Side-chain swaps in a nanobody against an AsnC/Lrp protein

The target was a transcription regulator AsnC/Lrp ligand binding domain-containing protein.

Target sequence: MVTAIVFVNAETDRIPEVAQEIADLDGVTEVYSVTGAIDLVAMVRVRELDDLSAVVSDRLNKVGGIIETETHIAFRAFSKHDLEAAFSLGS

Starting nanobody, numbered sequentially rather than by an antibody scheme: QVQLVESGGGLVQAGGSLRLSCAASGFTVSDYTIAWFRRAPGKEREFVAAISGSGGSTYYTDSVKGRFTISRDHAKNTVSLQMNSLRPEDTAVYYCARLKPGFFSIRPRRYDYWGQGTRVTVSA

Folding the sequences together gives this model.
Amino acid sequence: MVTAIVFVNAETDRIPEVAQEIADLDGVTEVYSVTGAIDLVAMVRVRELDDLSAVVSDRLNKVGGIIETETHIAFRAFSKHDLEAAFSLGS
Amino acid sequence: QVQLVESGGGLVQAGGSLRLSCAASGFTVSDYTIAWFRRAPGKEREFVAAISGSGGSTYYTDSVKGRFTISRDHAKNTVSLQMNSLRPEDTAVYYCARLKPGFFSIRPRRYDYWGQGTRVTVSA
């Protein structure tokens, strides 16, 4: 499993619509509307790194009303449950 | 050492076509997102079109969709903008630019290298 965190800035009058369109994409698990300089944060989870490009470049970045995105590929997750599960699966 | 050089601009009548070319040196065009921006007199640079590095995904501003096509030629290390059905409001200096890795953006500030520009004039 590969996780990416995508920060999104969108046209102000389209933020709710952009958020829902991103949330409807396969591979996107959560979309948060946040405070600060970033409008939305999208969590993307896919099986392989090549699938990430398909979700982000081919679909997410094409959502109408997006001004820019910044993608961070997660190296490692830290949590009580996720860390234990990741070691069990040999991540 | 990174350079972008635009060519192909000129004067054309409304309804006509032009093909712009962006020649890159110092890097491989297919490793980066390359975009075209334009600046009309008295206006700020605006995003026109982009082609992504590895996947070749294309992006267009609404006013040019269906009329402009961005493409790249790996062998020549160039990115091209085919402009059809040109209108007087397409008159501008056109620039190609390279996007910083990790971003998608229509904002000029996210682009780290720029060409000198090529002038396109569309007469009524």
């Amino acid at each position: 499993m590969v996780t990416a965190i995508v920060f999104v800035n969108a046209e102000t009058d389209r933020i709710p619509e952009v958020a829902q369109e991103i949330a409807d994409l396969d591979g996107v698990t959560e979309v948060y509307s946040v405070t600060g300089a970033i409008d939305l944060v999208a969590m993307v989870r896919v099986r392989e790194l090549d699938d990430l490009s398909a979700v982000v470049s081919d679909r997410l970045n094409k959502v109408g009303g997006i001004i820019e995105t910044e993608t961070h590929i997660a190296f490692r997750a830290f949590s009580k449950h996720d860390l234990e599960a990741a070691f069990s699966l040999g991540s | 050492q990174v350079q972008l050089v635009e060519s192909g601009g000129g004067l054309v009548q409304a309804g006509g076509s032009l093909r712009l070319s962006c020649a890159a040196s110092g890097f491989t065009v297919s490793d980066y997102t390359i975009a075209w921006f334009r600046r009309a007199p008295g206006k700020e640079r605006e995003f026109v079109a982009a082609i992504s590095g590895s996947g070749g995904s294309t992006y267009y501003t609404d006013s040019v969709k269906g009329r402009f096509t961005i493409s790249r030629d790996h062998a020549k290390n160039t990115v091209s903008l085919q402009m059809n059905s040109l209108r007087p409001e397409d008159t501008a200096v056109y620039y190609c630019a390279r996007l910083k890795p990790g971003f998608f953006s229509i904002r000029p500030r996210r682009y780290d290298y720029w060409g000198q520009g090529t002038r396109v004039t569309v007469s009524a």

All structures and binding outcomes here were predicted by computer, and none was measured.

1. After the swaps T58Q in CDR2 and F103R in CDR3, the binder showed a large loss in predicted affinity relative to the starting design, which remained the parent sequence. T58 had only grazed target K62, while F103 had rested against target E70. The variant could not be placed reliably on the target, so the contacts did not reveal which swap was responsible.

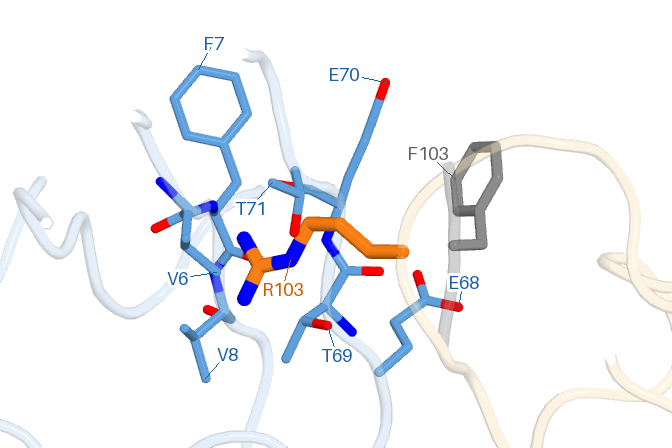
F103R laid onto the parent's pose by target V6, F7, V8 and E68 to T71, with the old side chain gray, the new one orange and target residues blue. The close-ups each come from a single predicted structure, whose polar contacts are dashed; only those that persist from model to model count as bonds in the text.

2. In the variant with F104I and S105F, both in CDR3, the modelled interaction was greatly weakened, and the swaps were dropped. F104 had lain against target N61 and I66 and paired its backbone with target T69, while S105 had hydrogen-bonded to target E68. No dependable complex emerged. Losing the ring or replacing a small polar group with a bulky one could each have spoiled the fit.

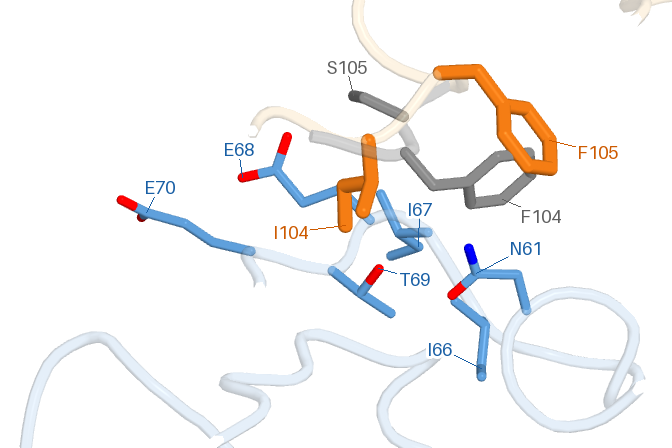
F104I and S105F laid onto the parent's pose, with target N61 and I66 to E70.

3. When T58Q and the CDR3 swap G102F were introduced, predicted binding improved, and this variant became the parent sequence. Q58 grazed target K62 as threonine had, and F102 kept glycine's backbone hydrogen bond to target T71. These unchanged contacts did not explain the gain. Replacing a flexible glycine may have steadied the loop, but neither swap was tested alone.

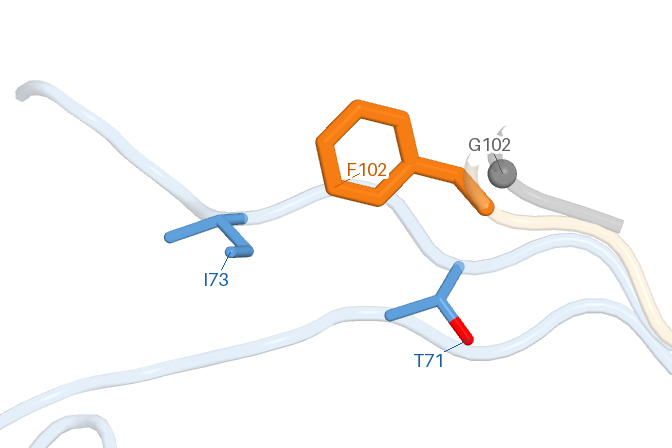
G102F beside target T71 and I73.

4. After S52R in CDR2 and F103I, predicted affinity was on a par with the parent sequence, which was retained. R52 turned a faint contact with target S57 into a hydrogen bond, and I103 sat against target E70 as phenylalanine had. Binder R107 gained close contact with target E68 and binder R110 a salt bridge to target E70, but binder R109 lost its bridge to target E68. The gains and losses may have cancelled.

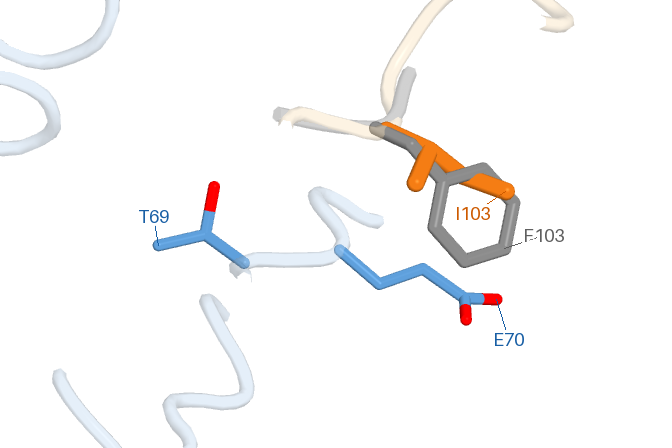
F103I beside target T69 and E70.

5. In the CDR3 variant I106G, the computed interaction was much weaker, and the swap was discarded. I106 had met target I67 through both close contact and a backbone hydrogen bond. The variant had no reliable placement. Glycine can form the same backbone bond, so the lost hydrophobic side chain or the added flexibility was the likelier cause.

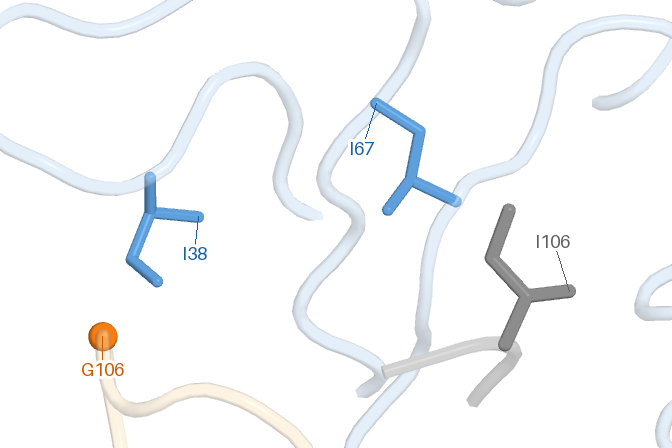
I106G laid onto the parent's pose, with target I38 and I67.

6. When R107H was introduced into CDR3, predicted binding declined sharply, and the parent sequence stood. R107 had leaned on target I67 and formed a salt bridge with target E68, whereas the variant's position was uncertain. Histidine is shorter and mostly uncharged, and probably could not replace that bridge.

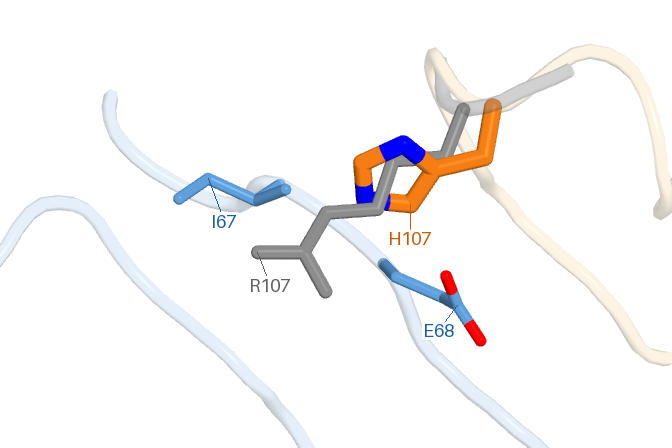
R107H beside target I67 and E68.

7. After F102Y and R107S, the binder showed a large loss in predicted affinity, and neither swap was kept. Y102 preserved the backbone bond to target T71, but S107 hardly reached target I67 and E68, and the salt bridge vanished. Together with trial 6, this pointed to the missing arginine, although the tyrosine could have contributed.

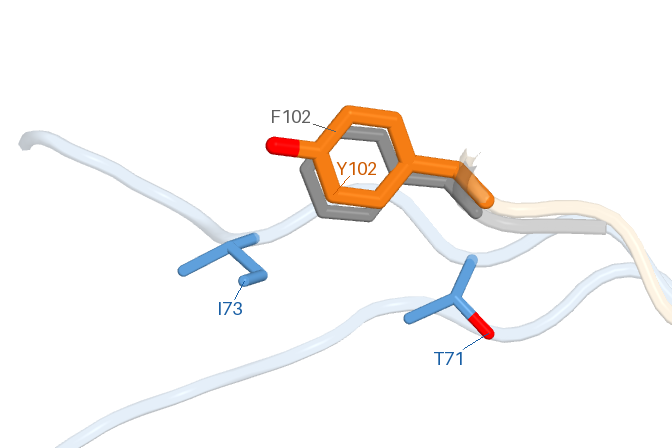
F102Y beside target T71 and I73.

8. In the variant with F102W and I106L, the modelled interaction was weakened, leaving the parent sequence unchanged. W102 kept the backbone bond and added contacts with target L49, L52, T71 and I73. L106 retained both interactions with target I67, and binder R110 gained a salt bridge to target E70. The contacts did not explain the loss, a reminder that touching more of the target need not help.

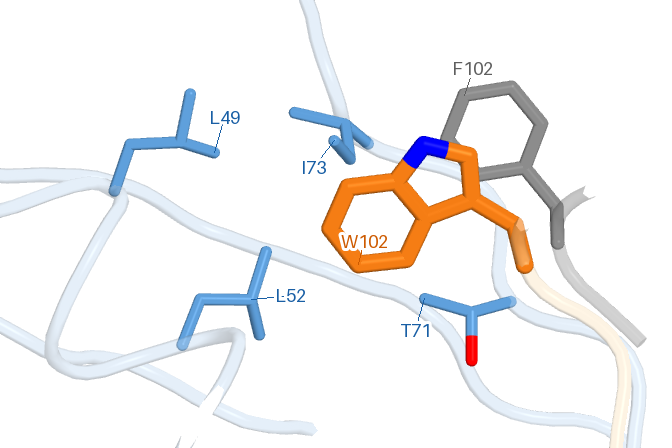
F102W with target L49, L52, T71 and I73.

9. When S57E was introduced into the binder's CDR2, predicted binding declined, and the swap was dropped. The serine had hydrogen-bonded to target D58. Glutamate formed a salt bridge with target K62 but also pressed its negative charge against that of target D58. Repulsion and the lost hydrogen bond apparently outweighed the new bridge.

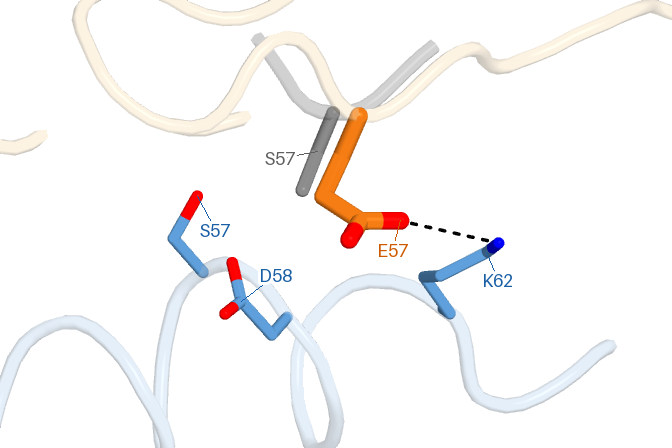
Binder S57E with target S57, D58 and K62.

10. After the CDR2 swaps S57R and Y59L, predicted affinity fell far below that of the parent sequence, which was retained. R57 touched target D58 without serine's hydrogen bond and came close to the positive target K62, so either charge at this position met a like-charged neighbour. Y59 had hydrogen-bonded to the backbone of target S57 and lain across target N61 and K62, whereas L59 merely brushed N61. Both swaps plausibly carried a cost.

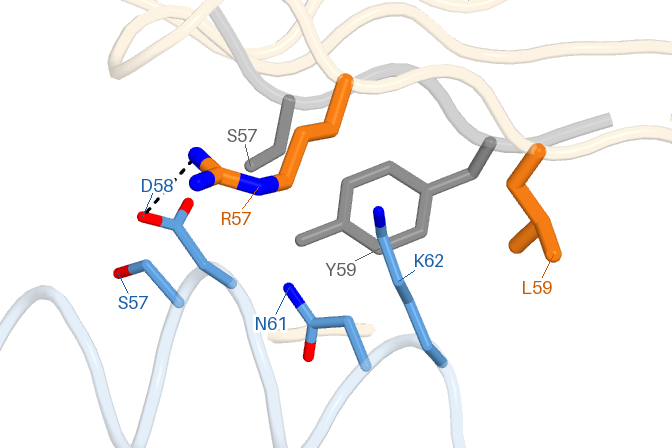
Binder S57R and Y59L with target S57, D58, N61 and K62.

11. In the variant with S54G in CDR2 and F103R, the predicted interaction was strengthened, giving a new parent sequence. Binder position 54 made no lasting target contact with either residue. R103 kept phenylalanine's contact with target E70 and added a salt bridge to it, while binder R107 settled against target E68. Pairing with this acidic strand was a likely benefit, though S54G could have helped too. F103R had also been part of the large loss in trial 1, where G102 and S54 were still present, so its value seemed to depend on the surrounding sequence.

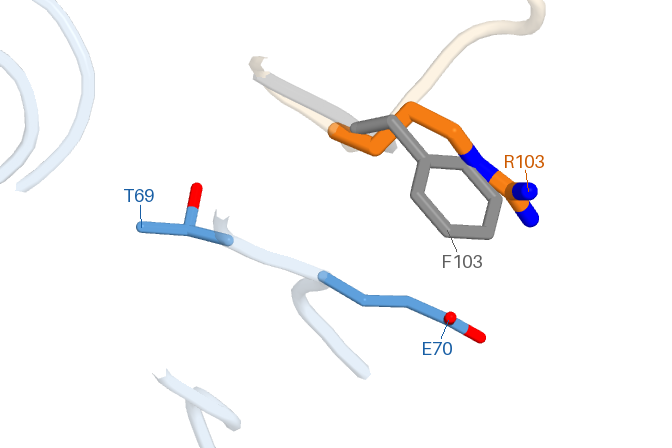
F103R beside target T69 and E70.

12. When D31P was introduced into CDR1, predicted binding improved, and the swap joined the parent sequence. Neither aspartate nor proline made a persistent target contact, but binder F102 now nestled against target T71 and I73. The effect was presumably indirect, perhaps from stiffening CDR1 or removing a negative charge from a binder facing an acidic site.

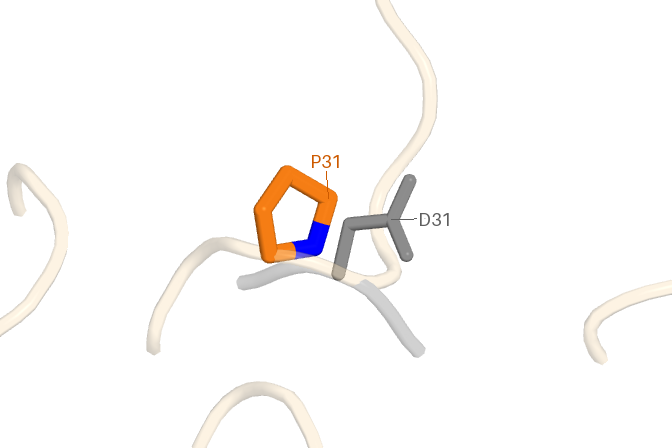
D31P, with no target residue near enough to be drawn.

13. After F102Y and S105Y, the binder showed a steep loss in computed affinity, and both swaps were discarded. F102 had engaged target T71 and I73, and S105 had hydrogen-bonded to target E68, but the variant gave no trustworthy complex to compare. As in trial 2, a ring at binder position 105 may have been too bulky, though its effect was not isolated.

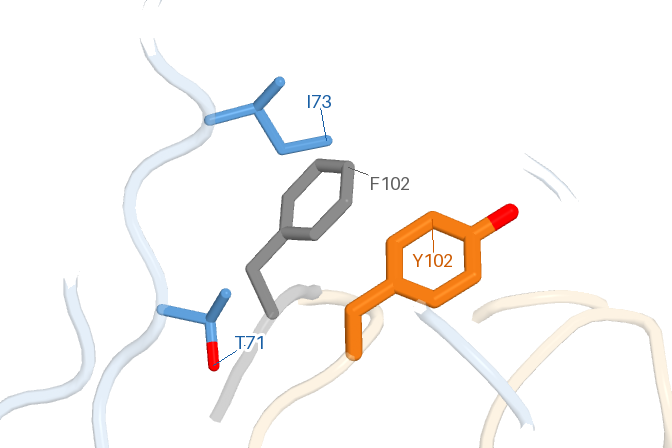
F102Y laid onto the parent's pose, with target T71 and I73.

14. In the variant with S52T and Y59D, the modelled interaction was greatly weakened, and the parent sequence stood. T52 skimmed target S57 just as serine had. D59 scarcely reached target N61 and K62 and lacked tyrosine's hydrogen bonds to N61 and the backbone of target S57. Binder S57 picked up a bond to that backbone, evidently too little to compensate. The lost tyrosine was the likelier cause.

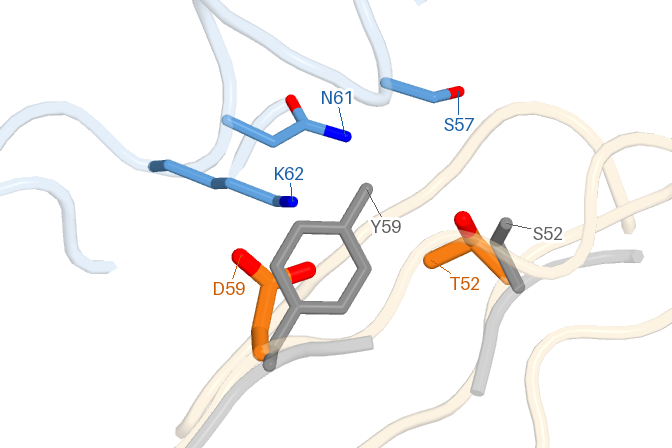
Y59D and S52T with target S57, N61 and K62.

15. When R103N and I106L were introduced, predicted binding declined, and neither was carried forward. N103 still touched target E70 but traded the salt bridge for a hydrogen bond to the backbone of target T71, while L106 kept its hold on target I67. Binder F102 lost its backbone bond to target T71, gaining one to target N61 and contacts with target L52 and S53. Binder Y59 lost its bond to target N61, and binder S57 its contact with target S57. The missing bridge and this rearrangement may have mattered, but so may leucine, which also featured in the loss in trial 8.

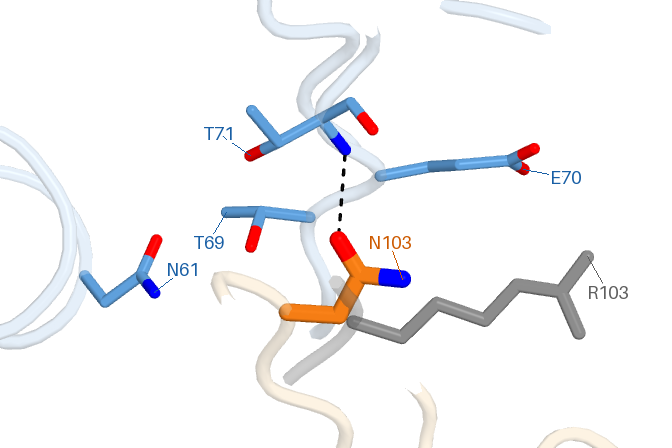
R103N with target N61, T69, E70 and T71.

16. After S105I and R107H, predicted affinity dropped heavily, and the parent sequence was kept. Both original residues had engaged target E68, by a hydrogen bond and a salt bridge respectively, and the variant found no convincing placement. R107H alone had been very costly in trial 6, so little could be concluded about the isoleucine.

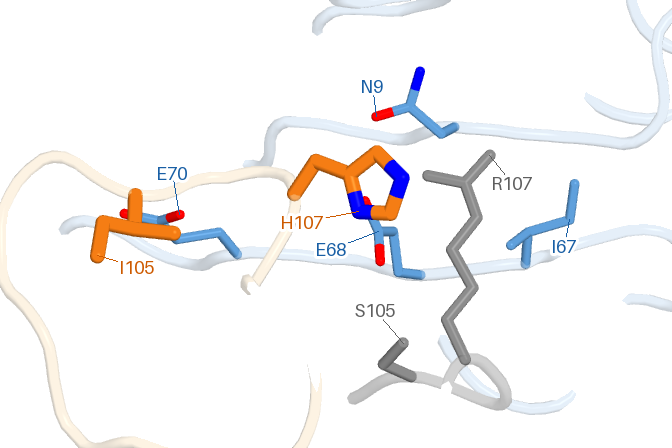
R107H and S105I laid onto the parent's pose, with target N9, I67, E68 and E70.

17. In the I106P variant, the computed interaction was far weaker, and the swap was rejected. I106 had lain against target I67 and paired with its backbone, whereas the variant's binding mode was unresolved. Proline lacks a backbone NH and constrains the chain, which probably disrupted pairing with the target strand.

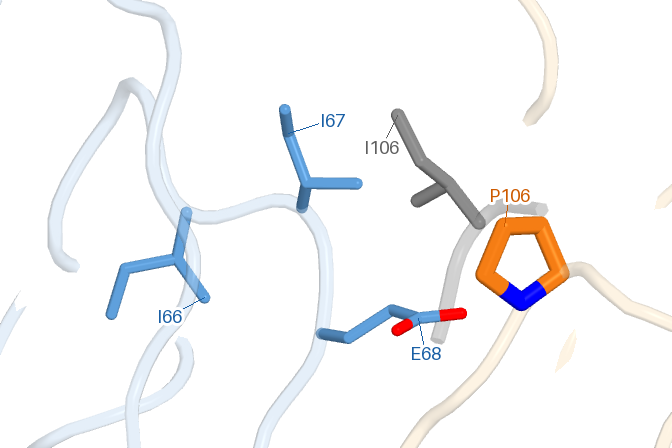
I106P beside target I66, I67 and E68.

18. When I106P and R107G were introduced together, predicted binding declined severely, and the parent sequence stayed. The original pair had held target I67 and E68, and no reliable complex was obtained without them. Glycine's flexibility did not appear to rescue the proline, and it offered no charge for the salt bridge.

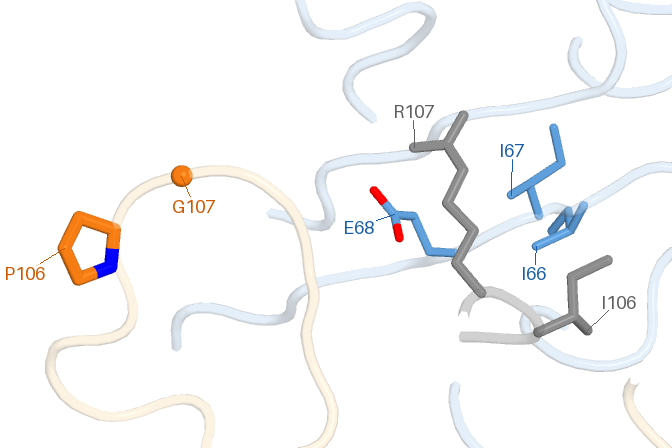
R107G and I106P laid onto the parent's pose, with target I66, I67 and E68.

The best design came from trial 12 and carried D31P, S54G, T58Q, G102F and F103R. It was predicted to bind far better than the starting nanobody, and its interface was modelled with confidence.

Final sequence: QVQLVESGGGLVQAGGSLRLSCAASGFTVSPYTIAWFRRAPGKEREFVAAISGGGGSQYYTDSVKGRFTISRDHAKNTVSLQMNSLRPEDTAVYYCARLKPFRFSIRPRRYDYWGQGTRVTVSA

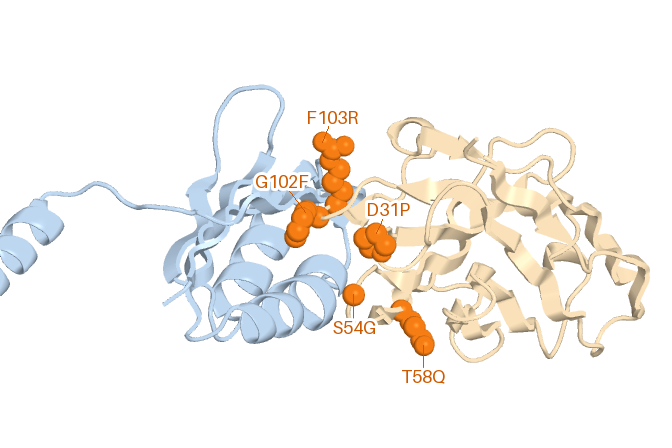
The whole final complex, with the target pale blue, the binder pale orange and side chains that differ from the start as orange spheres.

The predictions favored a CDR3 running along the target strand from I66 to T71, with binder F102, F104 and I106 bonded backbone to backbone with target T71, T69 and I67. The preferred side chains there were hydrophobic: phenylalanine at 102 and 104, and isoleucine at 106. The strand's acidic residues called for polar partners, with binder R103 meeting target E70, and binder R107, R110 and the small S105 meeting target E68. Against the target helix, the predictions favored a small, neutral hydrogen-bonding residue at binder position 57 and tyrosine at 59. Proline at binder position 31 helped from outside the interface.

The clearest changes to avoid in the binder were glycine or proline at 106, histidine at 107 and glutamate at 57, each predicted to weaken binding on its own. Bulky residues at 105, arginine at 57, leucine at 106, larger rings at 102, small residues at 107 and replacements of Y59 or F104 were also disfavored, though only in paired swaps.